# Reading a nanobody interface, substitution by substitution

The target is a cytosolic protein from Bacillus, or possibly one domain of it.

Target sequence: MSVIHDQFDAISIRNVHRQLKEIQMIATTNRCIDWELASALDHVTRAAGMLCNVIEEHLDGTRSDVDALYYIEEKLSAALSMAKKIDNRREPV

Starting nanobody (both chains are numbered sequentially): QVQLVESGGGLVQAEGSLRLSCLVSGDGVILDTLGWYRQAPGKQREFVARITEGGSTDYADSVRGRFTISKDNSKKTLYLQMGSLQPEDTAVYYCRLLYMREYWGQGTQVTVSS

This is the structural model for those sequences.
Amino acid sequence: MSVIHDQFDAISIRNVHRQLKEIQMIATTNRCIDWELASALDHVTRAAGMLCNVIEEHLDGTRSDVDALYYIEEKLSAALSMAKKIDNRREPV
Amino acid sequence: QVQLVESGGGLVQAEGSLRLSCLVSGDGVILDTLGWYRQAPGKQREFVARITEGGSTDYADSVRGRFTISKDNSKKTLYLQMGSLQPEDTAVYYCRLLYMREYWGQGTQVTVSS
């Protein structure tokens, strides 16, 4: 049994993944307050969801063709871009 | 639950054309990263084309210039326009969505006769 099996259980990880999806859905439907912040939250939760998926696959003994690291890096790059736009608003000149 | 349903497959003569569709359904589903894959009898499933959320596309070398991937976000539908079809394109074609995990359709058969 791997260290991951010792520290994580499948039910808990699936629940964390479900919560991340709920947050992601709220972020995409509530951009009216601050679309850059909502977009950053959206992309961060997608990256976190793929991390959950990697853990779920390990626990289930399944493998997929997904390049999880590429997906995570792409989502975090998009989130960081939005975060930098927010930071620039605080110091305009 | 997220479901992907392909349609538009069938029998076509060499040099012919087909358009495949993939309807993505499910509460709250987003067309994050979509793609087409295919599997010929006795072969491993292979990449055909991919389209990102922002609309950037990528193709396998074997189909570049003959196939066009596109989507309609309002209809939640992915398309594959296949032109200049050859017998080697005969396969079951699968739709795939990446959205915090991987989702697959059931596949649609494309058969190209010579």

All structures and outcomes here are computed predictions, not experimental measurements.

## Round 1: G28A+Y103M

The binder's Gly28, in CDR1, grazes the target's Met25, and Tyr103, in CDR3, grazes the target's Lys21. With G28A+Y103M in place, predicted binding is much weaker than for the starting design, our current lead. No reliable bound arrangement emerges. Such light contacts hardly explain the loss, so loop shape may be involved.

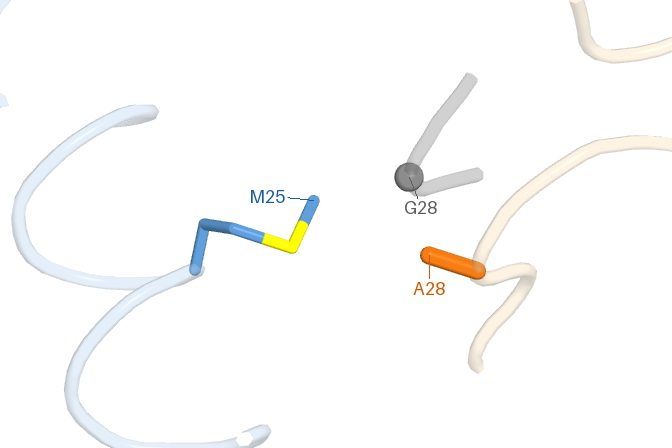
G28A beside target Met25, with the old side chain gray, the new one orange and target residues blue. The close-ups each come from a single predicted structure, whose polar contacts are dashed; only those that persist from model to model count as bonds in the text.

## Round 2: L98W

Leu98, in the binder's CDR3, packs against target Val66 and Tyr71. There is reason to expect that L98W weakens binding. Tryptophan keeps Tyr71 and reaches target Met50 and Asn53, but both it and binder Glu102 lose Val66. The larger ring may crowd CDR3 away from that target loop.

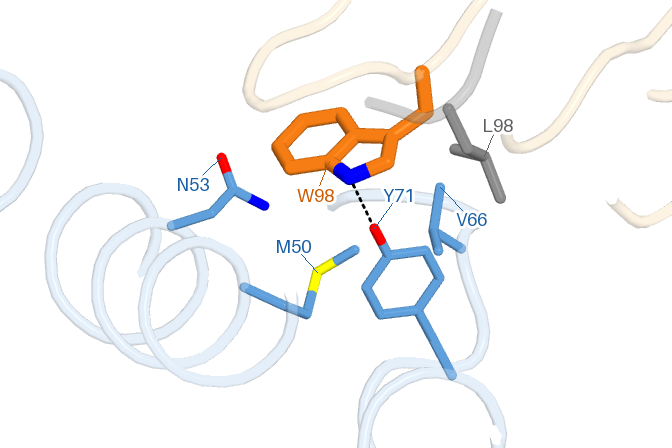
L98W with target Met50, Asn53, Val66 and Tyr71.

## Round 3: M100I

The binder's Met100 nestles among target Leu20, Lys21, Gln24, Arg46 and Gly49, while its backbone hydrogen-bonds to His17 and Tyr71. Once M100I is made, the predicted interaction is severely undermined, with no dependable placement on the target. Isoleucine is also hydrophobic, but it branches next to the backbone, which probably suits this pocket between helices poorly.

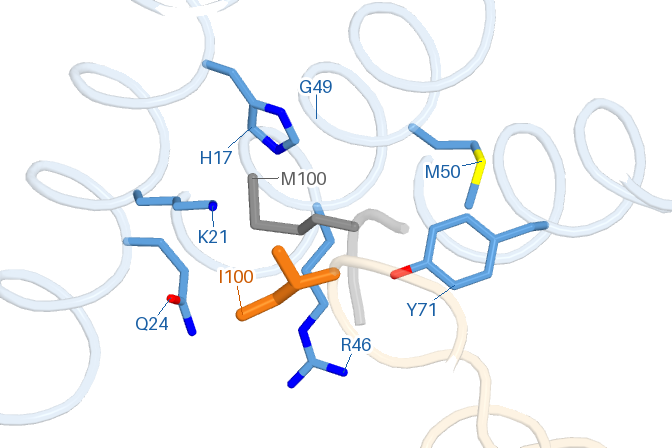
M100I with target His17, Lys21, Gln24, Arg46 and Gly49.

## Round 4: L98F+Y99R

Binder Leu98 rests on target Val66 and Tyr71, while its neighbour Tyr99 packs on target Lys21 and Gln24 and hydrogen-bonds to the latter. The L98F+Y99R variant is predicted to associate far less readily than the current lead. Its position is unresolved. Added bulk at 98 or positive charge near Lys21 could be responsible.

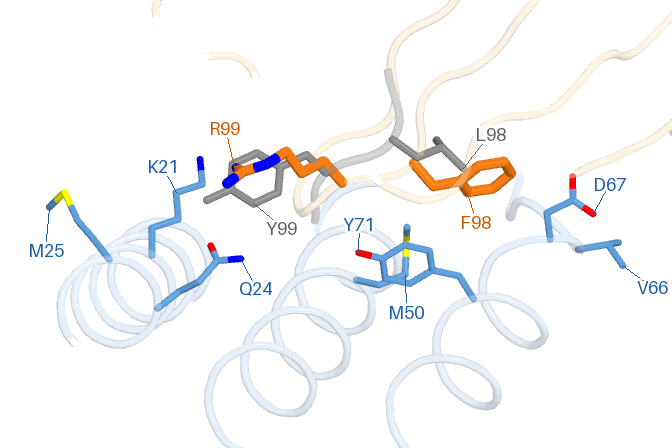
L98F+Y99R with target Lys21, Gln24, Val66 and Tyr71.

## Round 5: Y99T+R101N

Binder Tyr99 contacts target Lys21 and Gln24, and Arg101 packs on target Asn53 and forms a salt bridge with Glu56. Y99T+R101N probably impairs binding severely, according to the prediction. No convincing complex forms. Both replacements are shorter and may leave gaps, but their effects cannot be separated.

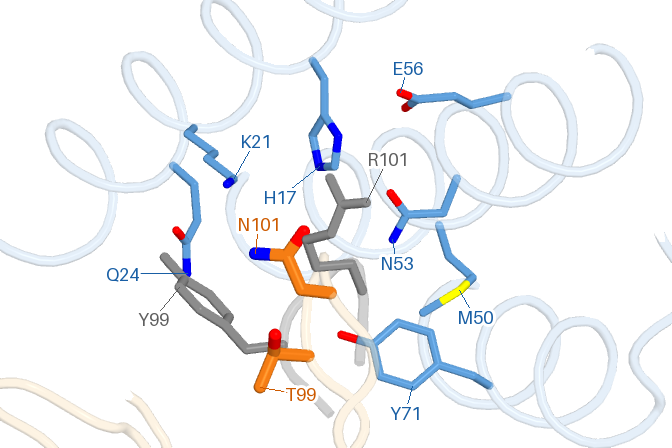
Y99T+R101N with target Lys21, Gln24, Asn53 and Glu56.

## Round 6: I30L+Y99L

Ile30, in the binder's CDR1, packs on target Thr28 and Arg46, and Tyr99 lies against target Lys21 and Gln24. The I30L+Y99L variant's modelled affinity is lower than the current lead's.

The binder shifts. Leu30 keeps only Thr28, while Leu99 moves onto target Arg46, Gly49, Met50 and Tyr71 and bonds to Asn53 through its backbone. Despite new contacts elsewhere, binder Met100 loses target His17, Leu20 and Gln24, suggesting that its pocket is less well filled.

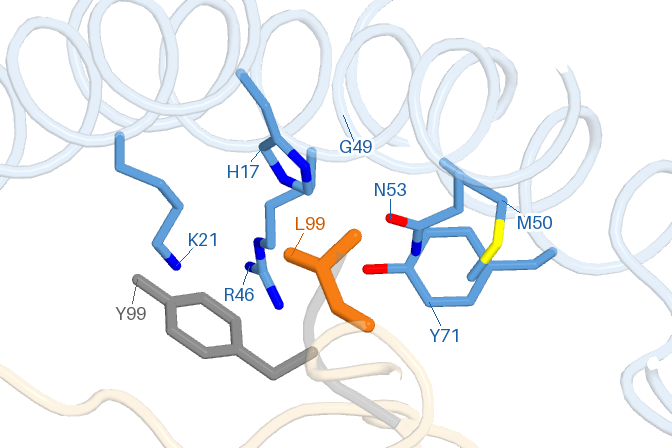
Y99L with target Arg46, Gly49, Met50, Asn53 and Tyr71.

## Round 7: I30R+M100F

Binder Ile30 touches target Thr28 and Arg46, and Met100 fills the pocket by target Leu20. With I30R+M100F in place, computed binding is weaker than for the current lead.

Arg30 forms a salt bridge with target Asp42 but approaches the like-charged Arg46. Phe100 occupies the pocket, while binder Tyr99, Arg101 and Glu102 lose their packing on target Gln24, Asn53 and Val66, respectively. Repulsion and crowding are both plausible costs.

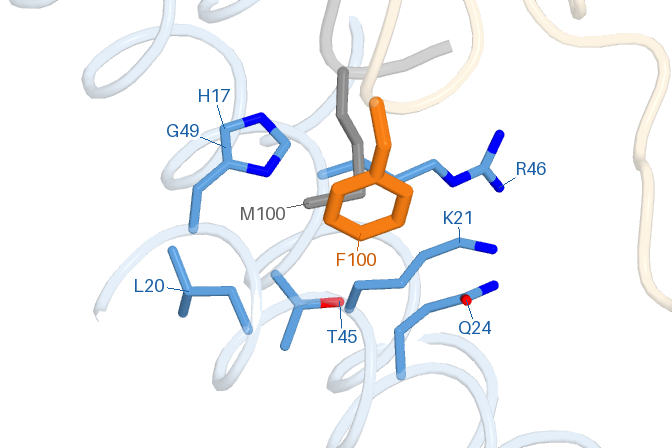
M100F with target His17, Leu20, Lys21, Gln24, Thr45 and Arg46.

## Round 8: M100F

Here only binder Met100 changes, in its pocket between target Leu20 and Arg46. M100F is expected to weaken binding.

Phenylalanine retains the pocket contacts and adds packing on target His17 and Thr45. Binder Arg50 and Glu53 gain salt bridges to target Asp67 and Lys75, though Tyr99 stops packing on target Gln24. The contacts do not readily explain the outcome; perhaps the rigid ring fits with strain.

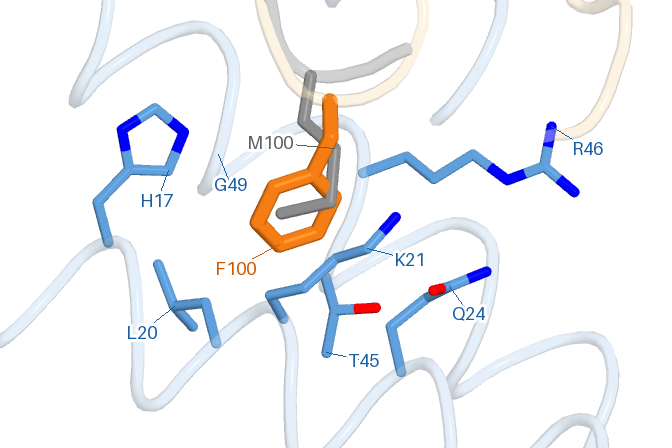
M100F with target His17, Leu20, Gln24, Thr45 and Gly49.

## Round 9: Y99R+M100L

Binder Tyr99 and Met100 both touch target Lys21 and Gln24. Once Y99R+M100L is made, the modelled interaction is greatly weakened, and no trustworthy arrangement remains. Arg99 is shared with round 4, making its charge near target Lys21 and Arg46 a suspect, although it is never tested alone.

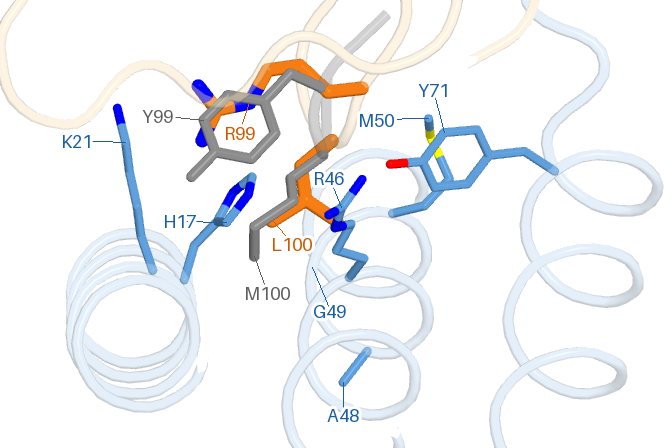
Y99R+M100L, overlaid on the earlier design's pose, with target His17, Lys21, Arg46 and Tyr71.

## Round 10: T33A+E102H

Thr33, in the binder's CDR1, brushes target Lys75, and Glu102, in CDR3, packs on target Val66. The T33A+E102H variant is predicted to associate about as readily as the current lead, which stays.

Ala33 packs on target Tyr71, and His102 hydrogen-bonds to target Asn53. Binder Tyr37 and Arg50 engage target Asp67, and Glu53 pairs with Lys75, but Leu98 loses Val66. Gains and losses may cancel.

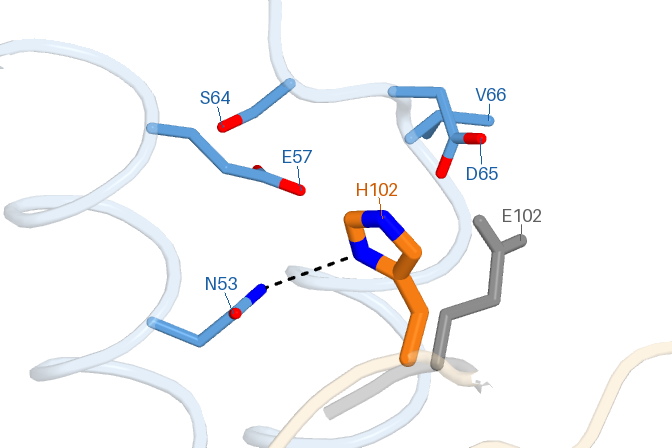
E102H with target Asn53, Glu57, Asp65 and Val66.

## Round 11: Y99F+M100I

Binder Tyr99 hydrogen-bonds to target Gln24, beside the pocket holding Met100. The prediction is that Y99F+M100I greatly impairs binding. No credible complex appears. M100I alone does as much in round 3, so we learn little about removing the tyrosine hydroxyl.

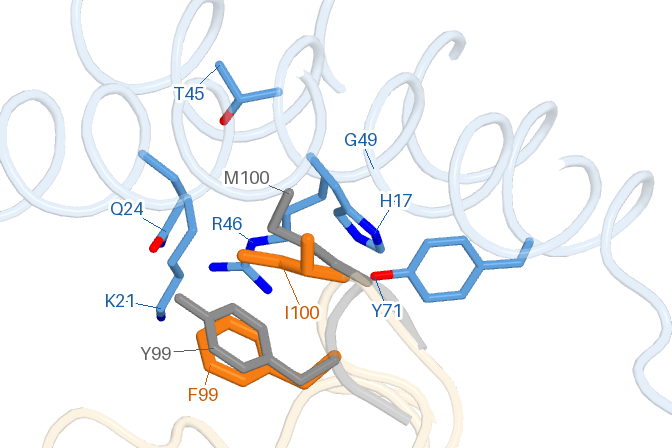
Y99F+M100I with target His17, Lys21, Gln24 and Arg46.

## Round 12: D32L+M100L

Asp32, in the binder's CDR1, forms salt bridges with target Arg46 and Lys75 and hydrogen-bonds to Tyr71; Met100 fills the nearby pocket. The D32L+M100L variant's computed affinity is far below the current lead's, and its placement is uncertain. Leucine cannot replace the polar bonds of Asp32, a likely cost, though M100L may contribute.

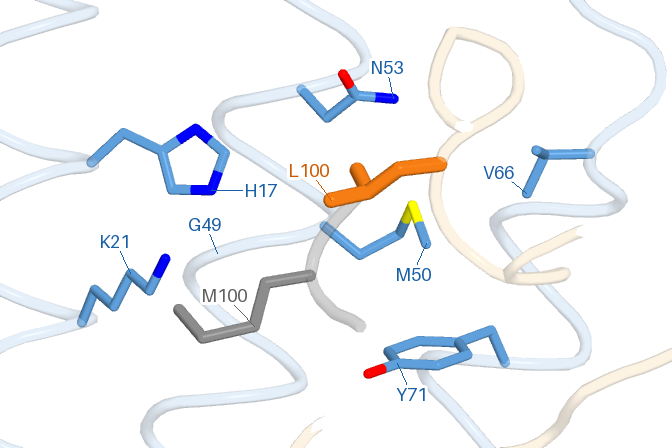
M100L, overlaid on the earlier design's pose, with target His17, Lys21, Gly49 and Tyr71.

## Round 13: G28R

Binder Gly28 makes only glancing contact with target Met25. With G28R in place, predicted binding is about the same, and the current lead stays. Arginine packs on Met25 to no evident benefit. This tolerance casts suspicion on Y103M in round 1, without proving it responsible.

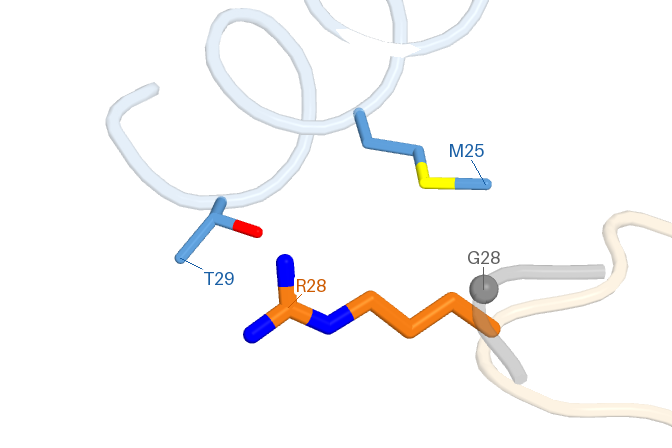
G28R with target Met25 and Thr29.

## Round 14: Y99W+R101S

Binder Tyr99 touches target Lys21 and Gln24, while Arg101 reaches target Asn53 and Glu56. Y99W+R101S is expected to make binding neither stronger nor weaker, so it is not kept. Trp99 preserves the packing and hydrogen bond with Gln24, and Ser101 hydrogen-bonds to Asn53. The Glu56 salt bridge appears dispensable in this combination.

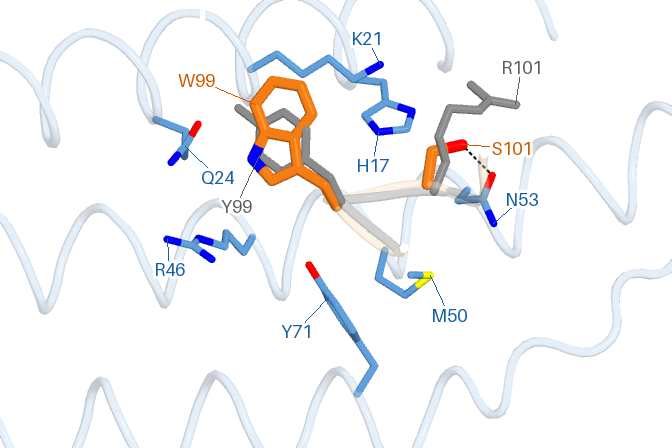
Y99W+R101S with target Lys21, Gln24 and Asn53.

## Round 15: E53A+Y99V

Glu53, in the binder's CDR2, forms a salt bridge with target Arg46, and Tyr99 leans on target Lys21 and Gln24. Once E53A+Y99V is made, the predicted interaction is badly undermined, leaving no reliable docking. Losing the salt bridge may matter, as may branching beside the backbone at 99, which valine shares with round 5's threonine.

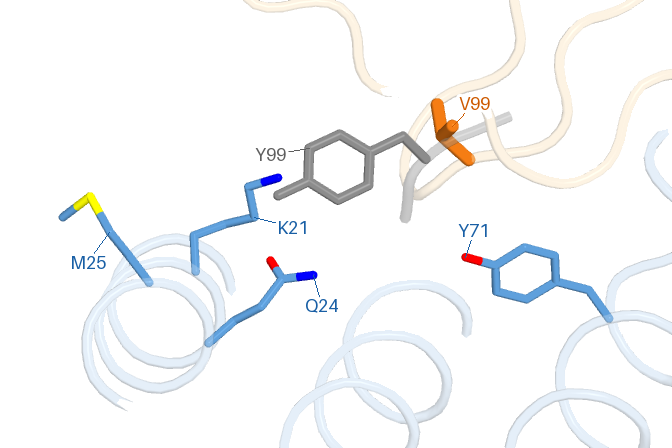
Y99V with target Lys21, Gln24, Met25 and Tyr71.

## Round 16: T57P+E102S

Thr57, in the binder's CDR2, has no lasting target contact, while Glu102 packs on target Val66. The T57P+E102S variant is predicted to associate more readily and becomes the current lead.

Pro57 makes no steady contact either, and Ser102 only skims target Asn53 and Glu57. Binder Tyr37 hydrogen-bonds to target Asp67, and Arg50 and Arg96 gain salt bridges to Asp67 and Asp65, although Leu98 loses Val66. Removing a negative charge may ease the approach to this acidic patch, and proline may stiffen CDR2. Round 10 also removes that charge without a net gain, so neither substitution can take sole credit.

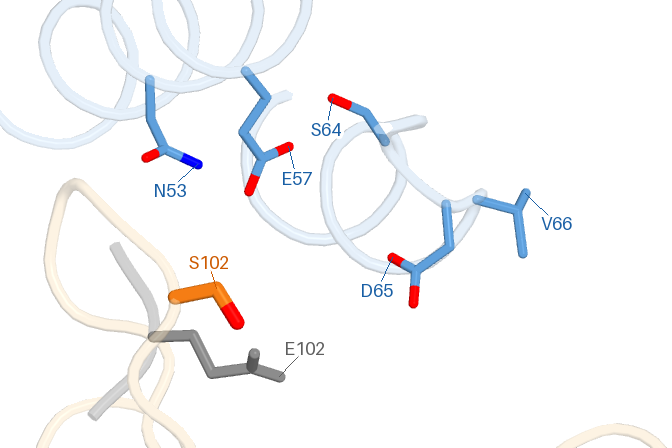
E102S with target Asn53, Glu57, Asp65 and Val66.

## Round 17: R96G+Y99F

In the current lead, CDR3's Arg96 pairs with target Asp65 and Asp67, and Tyr99 hydrogen-bonds to target Gln24. R96G+Y99F probably impairs binding severely, the prediction suggests. The binder finds no well-defined position. The pair removes those polar bonds, and glycine may also loosen the base of CDR3.

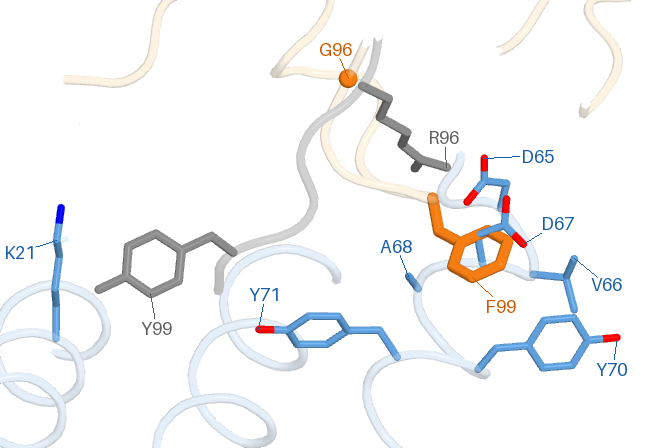
R96G+Y99F, overlaid on the earlier design's pose, with target Lys21, Asp65, Asp67 and Tyr71.

## Round 18: Y99G+M100L

Binder Tyr99 packs on target Lys21 and Gln24. Met100 fills the pocket, with backbone bonds to target His17, Met50 and Tyr71. The Y99G+M100L variant's modelled affinity is higher, and it becomes the current lead.

The backbones of Gly99 and Leu100 hydrogen-bond to target Asn53. Leu100 keeps the His17 bond and pocket packing and adds Thr45. Binder Tyr37 packs on target Val66, and Arg50 on Asp67 and Tyr70, while Arg96 loses its aspartate partners and Arg101 leaves Asn53.

M100L fares poorly with other partners in rounds 9 and 12, so context seems to matter. Glycine's flexibility may let the loop seat leucine well.

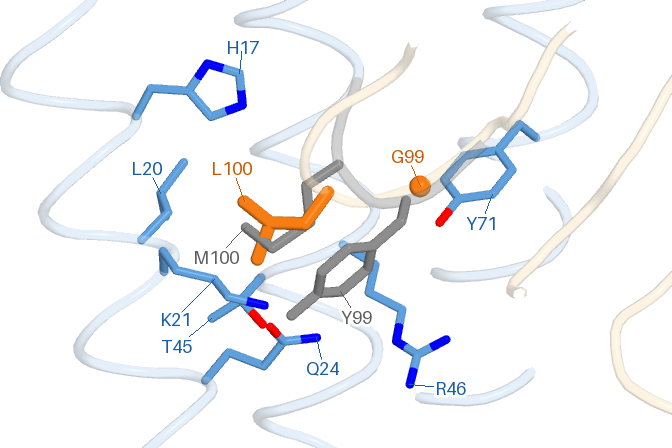
Y99G+M100L with target His17, Leu20, Lys21, Gln24, Thr45 and Arg46.

## Round 19: R101Y

Binder Arg101 now packs on target His17. With R101Y in place, predicted binding is stronger than for the current lead, and the substitution is kept. Tyrosine packs on both His17 and target Lys21. A neutral ring probably suits this helix face, which carries Arg18 and Lys21, better than another positive charge.

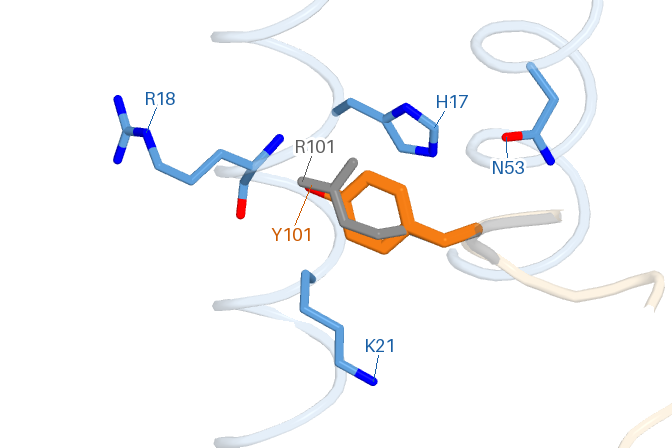
R101Y with target His17, Arg18, Lys21 and Asn53.

## What the target wants

The best design carries T57P+Y99G+M100L+R101Y+E102S. It is predicted to bind far better than the starting nanobody, with a confidently modelled interface.

Final sequence: QVQLVESGGGLVQAEGSLRLSCLVSGDGVILDTLGWYRQAPGKQREFVARITEGGSPDYADSVRGRFTISKDNSKKTLYLQMGSLQPEDTAVYYCRLLGLYSYWGQGTQVTVSS

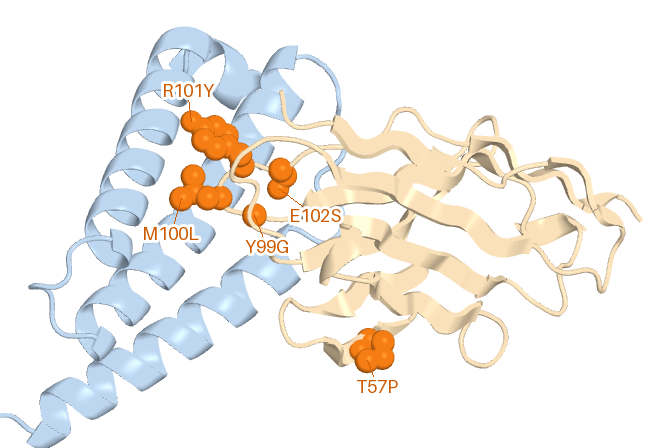
The final complex, with the target pale blue, the binder pale orange and side chains that differ from the start as orange spheres.

The predictions favor a hydrophobic anchor at binder position 100, among target Leu20, Lys21, Gln24, Thr45, Arg46 and Gly49. Leucine serves best here, paired with Gly99 so that both backbones reach target Asn53. Alongside, they favor Leu98 against target Met50 and Tyr71, aromatic Tyr101 against His17 and Lys21, and small, polar Ser102 at Asn53.

Complementary charges flank this core. Binder Asp32 and Glu53 meet target Arg46, with Asp32 also holding Lys75 and Tyr71. Binder Arg50 and Arg96 pair with target Asp67 and Glu57, while framework Tyr37 and Trp104 hydrogen-bond to those same acids and pack on Val66. Pro57 is retained, its own contribution unknown.

The predictions argue against isoleucine or phenylalanine at 100 and tryptophan at 98. Less certainly, because these changes come only in pairs, they discourage arginine at 30 or 99, threonine or valine at 99, and removing the charges at 32, 53 or 96.